Student: How does a binder grip a site where an exposed strand needs hydrogen-bond partners and greasy side chains lie among positive charges? The target is a ferrous iron transporter FeoA-like domain-containing protein from Vallitalea.

Target sequence: MTLDEGKNKEIFIVDDIKQNKKMKKRLQDMGLTKGTSIKILSNNTGGSFILNIRGSRVVIGKTVAEKIYVQPSKHKVFNLNAVGNAC

Starting minibinder, 94 residues: GPETIPVTVERPLSLQEAIVLLVQEALRRMRSSQRVARFRVRARVAGRPVTHRIRIERDPDDPRVFRATAVPERRDGANGEANTTLSMLFLVPQ

The two are predicted to dock like this:
């Protein structure tokens, strides 16, 4: 499935990125590497996705999310790392 | 000086969600010739006026990648949430 099909608060494992080499490298540098878990924080903030990747917040558009292939996580991965002082 | 952008939010959003919408509006106003743009954006969040300075930088290697920071313009008393700097990376369609 693609990441744009995911629901809020769901966790996914990155499988593949179907983008040109530059964009794929950029996404991988932000933590979108095969096997990495990501959480969807919002799937429709102004037509964009807010993701949590290793505690960092990344915002991507729908057309980028459509090119990121993922598998649903069979386990809930609890990540306590936070970016900023939201607690 | 930086352009002031008013934004009205029709439903309650988290501060983070509101800031993402403000950055998206600022991106729509950024000219293609600009490498760096700065905006002042005013919004109402939970009935309170909130102003952020937004700096948007176009990635030198990929024109679809933007880096944005949103910094509260002033500390409005003891509200720690209003003083949070958010750093975001945007990937937009070509």
């Amino acid at each position: 499935m693609t990441l744009d099909e995911g629901k809020n608060k769901e966790i996914f494992i990155v499988d593949d990125i179907k983008q040109n080499k530059k964009m794929k490298k950029r996404l991988q540098d932000m933590g979108l590497t095969k096997g990495t878990s990501i959480k969807i924080l919002s799937n429709n903030t102004g037509g964009s996705f807010i993701l949590n990747i290793r505690g960092s917040r990344v915002v991507i558009g729908k057309t980028v999310a459509e090119k990121i292939y993922v598998q649903p996580s069979k386990h809930k991965v609890f990540n306590l790392n936070a970016v900023g002082n939201a607690c | 000086g930086p352009e002031t952008i008013p934004v009205t939010v029709e439903r309650p959003l988290s501060l983070q969600e509101a800031i993402v919408l403000l950055v998206q509006e600022a991106l729509r106003r950024m000219r293609s010739s600009q490498r760096v743009a700065r905006f002042r954006v005013r919004a109402r969040v939970a009935g309170r006026p909130v102003t952020h300075r937004i700096r948007i930088e176009r990635d030198p290697d990929d024109p679809r990648v933007f880096r944005a920071t949103a910094v509260p313009e002033r500390r409005d008393g003891a509200n720690g949430e209003a003083n949070t700097t958010l750093s975001m990376l945007f990937l937009v369609p070509q």

Tutor: The starting design pairs its fifth strand with the target's backbone at Val59, lays its first helix against the target's Thr45 loop, and points acidic residues at the target's Arg26. All structures and binding effects here are computed predictions, not laboratory measurements. Each trial modifies the parent, the best design so far.

Student: Say we put alanine in place of the binder's Leu91. Gain, loss, or no real change?

Tutor: A predicted loss. On the fifth strand, leucine touches the target's Met23, Leu27 and Ile60 and pairs backbones with Val59. With alanine, no reliable pose emerges, perhaps because a methyl group offers nothing to replace that packing.

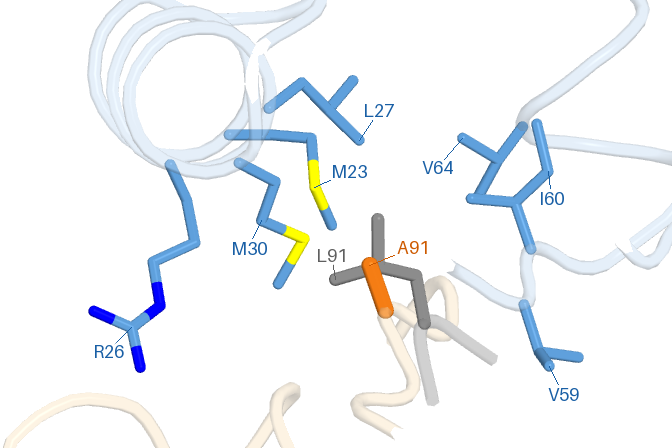
Alanine (new, orange) in place of Leu91 (old, gray), near the target's Met23, Leu27 and Ile60 (blue). Dashes in these pictures mark polar contacts in a single prediction; the text counts only contacts that most of the models share.

Student: Would methionine in place of neighboring Phe90 bind any differently?

Tutor: Essentially no differently, by prediction. Both rest on the target's Val59, so the aromatic ring seems dispensable.

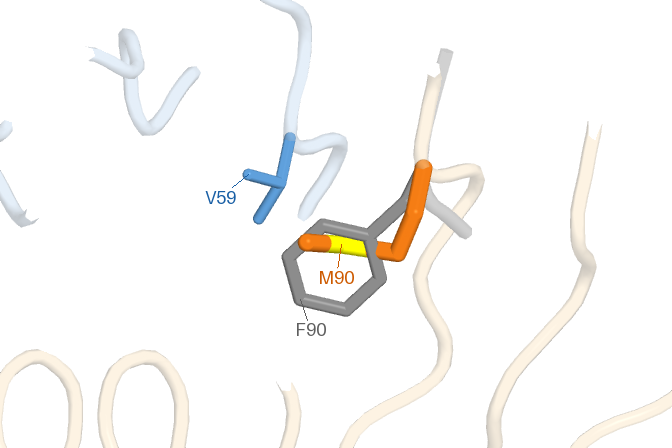
Methionine in place of Phe90, with the target's Val59.

Student: Would asparagine in place of Glu17, phenylalanine in place of Leu21 and arginine in place of Asp62 help or hurt?

Tutor: They are expected to hurt. Helix residues Glu17 and Leu21 both lean on the target's Thr45, while loop residue Asp62 has no stable contact. The pose becomes uncertain, and no single swap can be blamed.

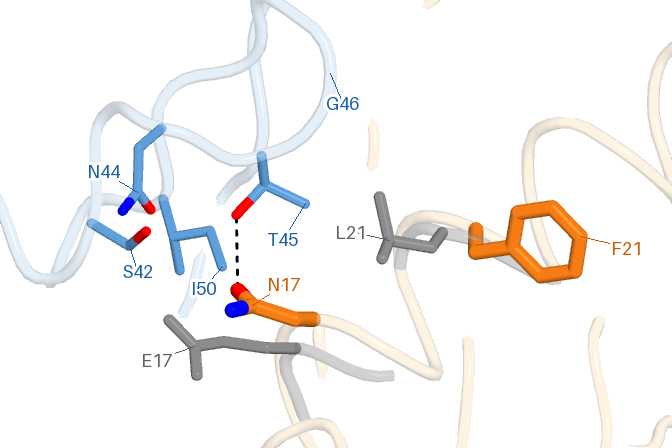
Asparagine in place of Glu17 and phenylalanine in place of Leu21, near the target's Ser42 and Thr45.

Student: With arginine in place of Gln24 and glutamate in place of Arg75, would binding remain the same?

Tutor: Yes, about the same in the model. From the helix, Gln24 hydrogen-bonds to the target's Ser48 and Gly46 backbone. Arginine bonds to the Thr45 and Gly46 backbone, plausibly an even trade. Loop position 75 makes no steady contact either way.

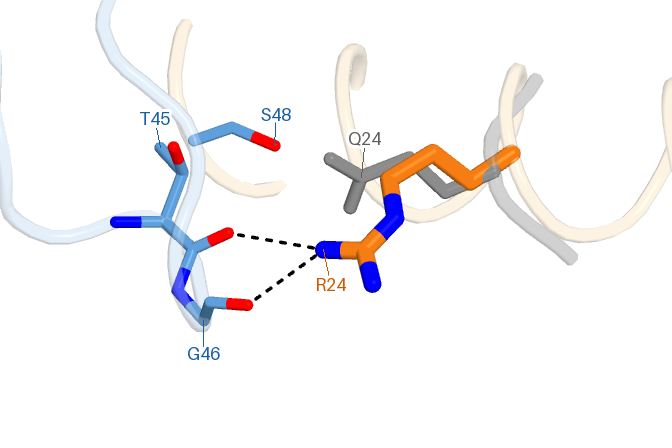
Arginine in place of Gln24, with the target's Thr45, Gly46 and Ser48.

Student: Say what arginine in place of Thr85 does to the interaction.

Tutor: It tightens the predicted interaction, giving a new parent. Neither loop residue holds the target steadily, but the binder's Met88 now meets the target's Arg57. The benefit may be indirect.

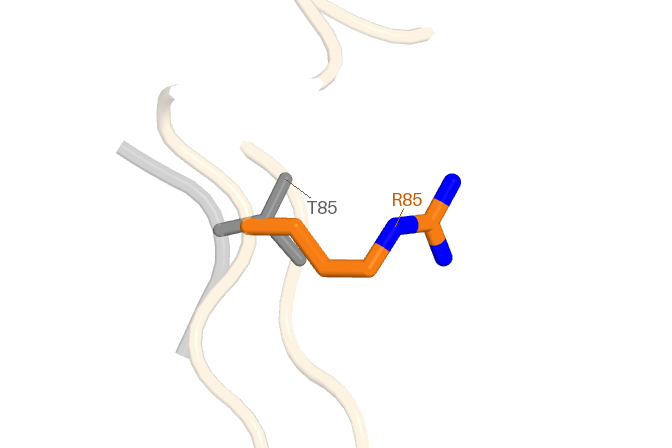
Arginine in place of Thr85, with the old binder overlaid on the new pose and no target residue close enough to draw.

Student: How would binding shift with phenylalanine in place of Leu21 and glutamate in place of Asn83?

Tutor: Predicted binding weakens. Position 21 loses the target's Thr45, and the binder's Val20 loses the target's Val59. Loop position 83 stays uninvolved. The ring may fit poorly, though it is never tried alone.

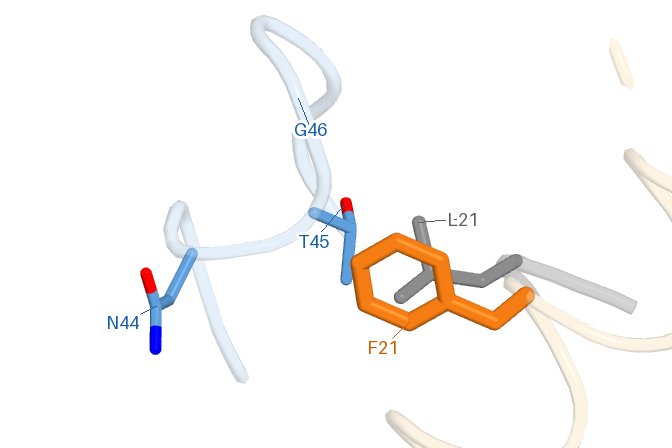
Phenylalanine in place of Leu21, near the target's Asn44, Thr45 and Gly46.

Student: Take glutamate in place of Asp59 and phenylalanine in place of Arg64. Gain or loss?

Tutor: A computed gain, and both carry forward. In this binder loop, position 59 gives up its salt bridge to the target's Arg26, while position 64 moves from the target's Met23 onto that arginine. The binder's Met88 adds contact with Ile50, and its Leu91 with Arg26 and Met30. Extra packing may outweigh the lost bridge and Glu17's lost bond to the target's Ser42.

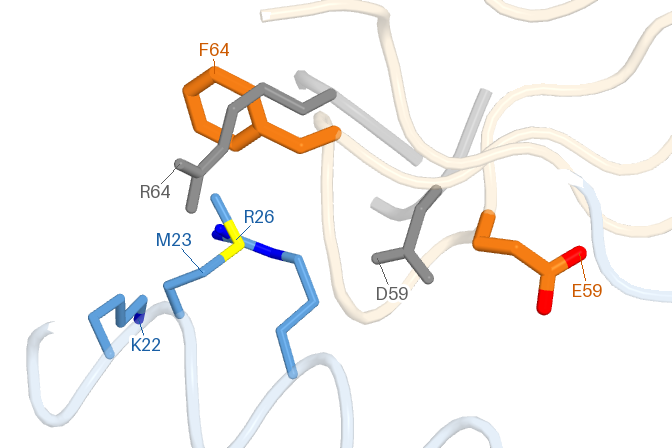
Phenylalanine in place of Arg64 and glutamate in place of Asp59, near the target's Met23 and Arg26.

Student: Would alanine in place of Arg11 and glutamine in place of Leu89 bind differently from the parent?

Tutor: Yes, more weakly, by prediction. Loop residue Arg11 only grazes the target's Asn44, and alanine loses that. On the strand, glutamine keeps leucine's backbone bonds to the target's Arg57 and Val59 but loses its packing on Met30. A polar amide probably suits that greasy spot less.

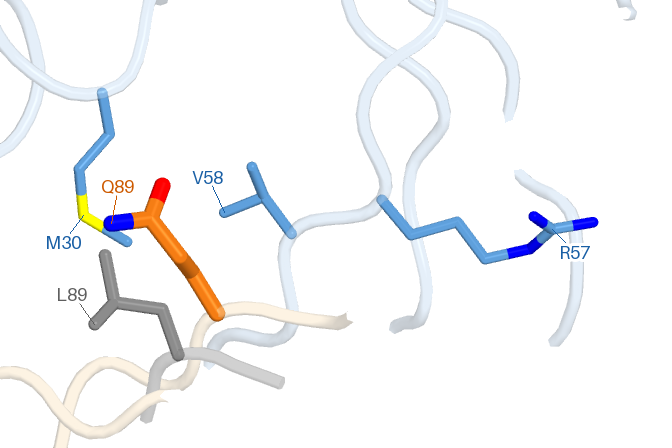
Glutamine in place of Leu89, with the target's Met30, Arg57 and Val58.

Student: Would arginine in place of Gln24, arginine in place of Phe64 and isoleucine in place of Val65 help or hurt?

Tutor: They hurt predicted binding badly. In the parent, Gln24 bonds to the target's Gly46 and Ser48, Phe64 covers its Arg26, and strand residue Val65 touches its Arg26 and Met30. No dependable pose remains. Arginine at 24 is tolerated earlier, which casts some suspicion on the other two swaps.

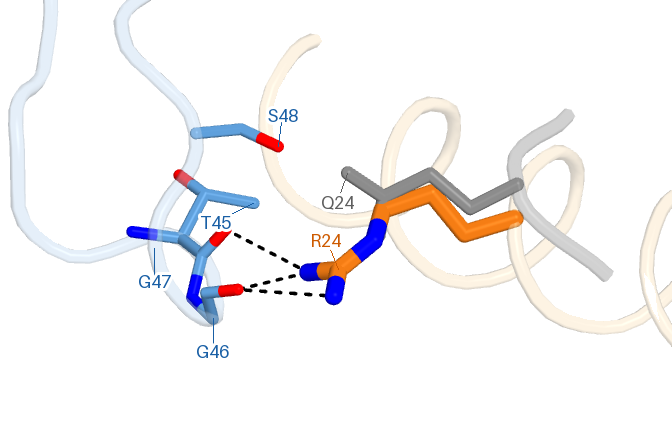
Arginine in place of Gln24, near the target's Thr45, Gly46 and Ser48.

Student: With methionine in place of Arg67, alanine in place of Gly80 and arginine in place of Ser87, would binding stay the same?

Tutor: No, it is predicted to increase, and this becomes the parent. Strand position 67 and loop position 80 lack steady contacts throughout, and strand position 87 still just brushes the target's Arg57. The binder's Arg11 gains a bond to the target's Asn44 backbone, but its Gln24 and Met88 lose contacts. The contacts don't explain the gain.

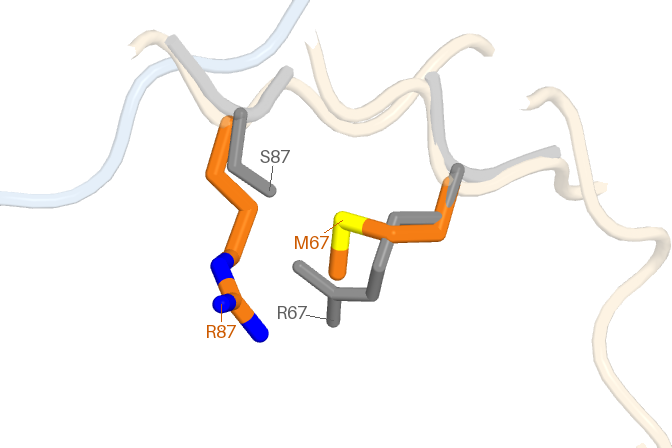
Arginine in place of Ser87 and methionine in place of Arg67, with no target residue close enough to draw.

Student: What does alanine in place of Gln16 do?

Tutor: It loosens the modelled interaction. This helix glutamine lies against the target's Ile50 and hydrogen-bonds to its Arg57, whereas alanine scarcely reaches Ile50. The binder's Glu17 picks up bonds to the target's Ser42 and Asn44, apparently too little compensation.

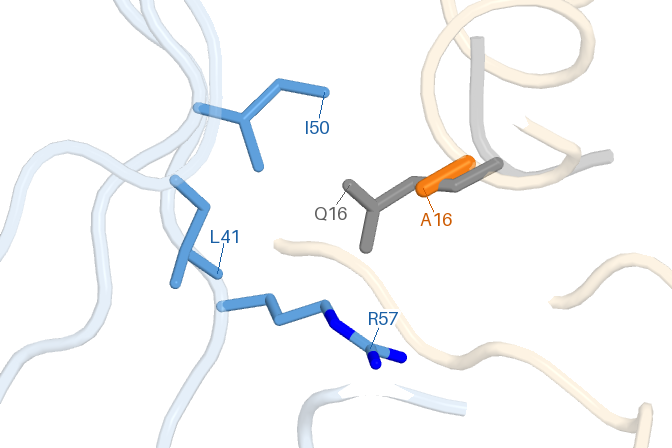
Alanine in place of Gln16, with the target's Leu41, Ile50 and Arg57.

Student: How would binding shift with arginine in place of Glu10 and glutamate in place of Leu91?

Tutor: It is expected to strengthen, and both are kept. Loop position 10 has no steady contact either way, but the pose shifts. Leucine sits against the target's Arg26, Met30, Ile60 and Val64, while glutamate touches Met23 and bonds through its backbone to Thr63. The binder's Glu17 gains the target's Ser42, although Phe64 leaves the target's Arg26. Unlike alanine, glutamate may favor an alternative seating, but its effect isn't isolated.

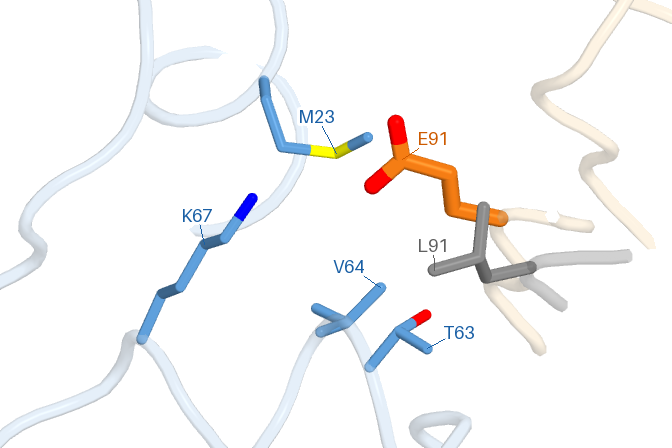
Glutamate in place of Leu91, with the old binder overlaid on the new pose, near the target's Met23, Thr63 and Lys67.

Student: Say we put arginine in place of Met88. Gain or loss?

Tutor: A large predicted loss. This strand methionine rests on the target's Val59, and with arginine no trustworthy pose appears. A positive charge probably suits neither that nonpolar surface nor the target's nearby Arg57.

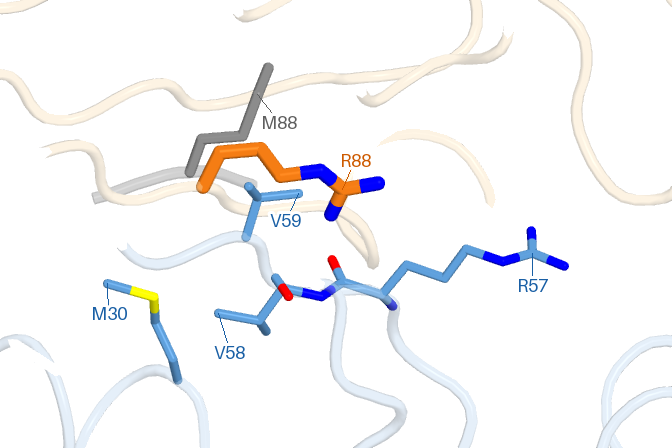
Arginine in place of Met88, near the target's Arg57 and Val59.

Student: Would arginine in place of Ala26 and aspartate in place of Glu59 change binding?

Tutor: Yes, it is stronger in the model, making this the parent. The binder's helix position 26 makes no steady contact with either residue. Glu59 by now bridges to the target's Arg26, and aspartate reaches both that and Lys22. The binder's Glu81 and Glu91 also pair with the target's Arg57 and Lys67. Better charge matching plausibly explains the pair's gain.

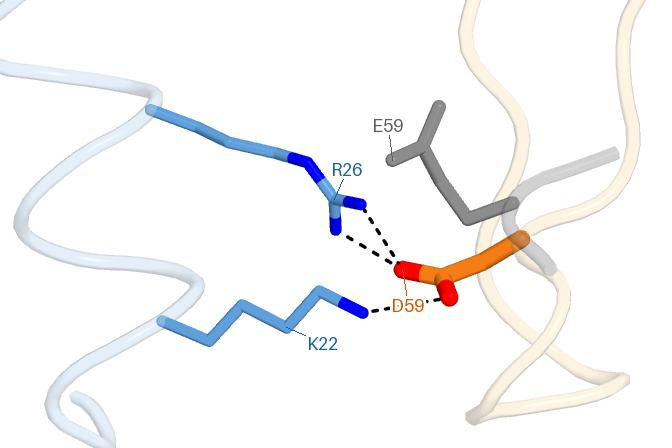
Aspartate in place of Glu59, with the target's Lys22 and Arg26.

Student: Would alanine in place of Val20 help or hurt?

Tutor: Neither, really, by prediction, so valine stays. From the helix, alanine still touches the target's Thr45 and Val59, losing only Ile50. That contact seems expendable.

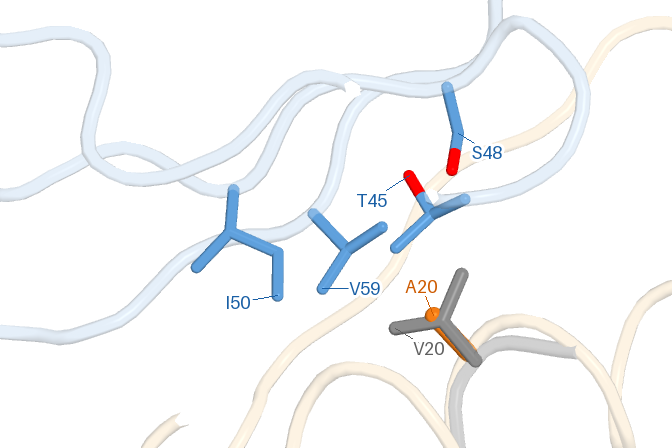
Alanine in place of Val20, with the target's Thr45, Ile50 and Val59.

Student: With tyrosine in place of Glu17 and glutamine in place of Glu81, would binding remain the same?

Tutor: No, it is expected to decrease. Tyrosine lies against the target's Asn44 and Thr45 but lacks glutamate's hydrogen bond to Ser42. Neutral glutamine forfeits the binder loop's salt bridge to the target's Arg57. Either loss could matter.

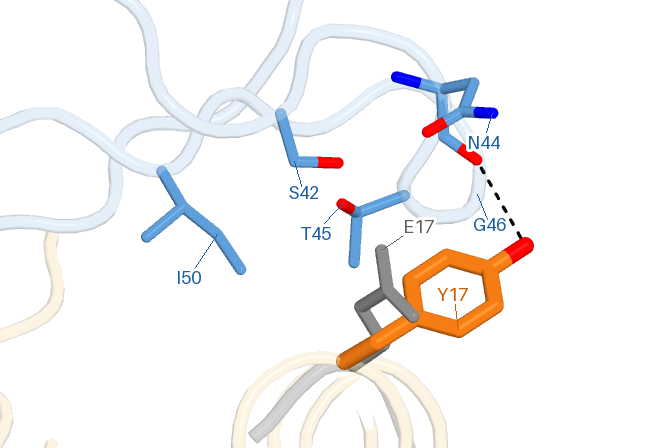
Tyrosine in place of Glu17, near the target's Ser42, Asn44 and Thr45.

Student: Which design comes out best?

Tutor: The last parent, with a confidently modelled interface and far better predicted binding than the start. It carries Arg10, Arg26, Phe64, Met67, Ala80, Arg85, Arg87 and Glu91, with Asp59 restored.

Final sequence: GPETIPVTVRRPLSLQEAIVLLVQERLRRMRSSQRVARFRVRARVAGRPVTHRIRIERDPDDPFVFMATAVPERRDGANAEANTRLRMLFEVPQ

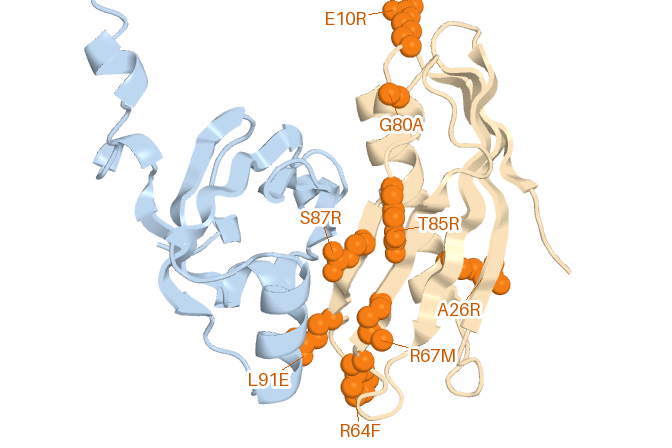
The final complex, with the target pale blue, the binder pale orange and side chains that differ from the start as orange spheres.

Student: So what does this target want?

Tutor: The predictions favor a binder strand paired with the target's Arg57, Val59 and Gly61, finally through Arg87 and Leu89. That strand needs nonpolar side chains: Met88 and position 90 on the target's Val59, and Leu89 on its Met23, Leu27 and Met30. Around them, the binder's acidic Asp59, Asp61, Glu81 and Glu91 meet the target's Lys22, Arg26, Arg57 and Lys67. On the helix, the predictions favor hydrogen-bonding residues at 16, 17 and 24 and leucine at 21, with valine or alanine at 20. They argue against arginine at 88 and alanine at 16 or 91. Less certainly, since these swaps come with others, avoid phenylalanine at 21, glutamine at 81 or 89, and asparagine or tyrosine at 17.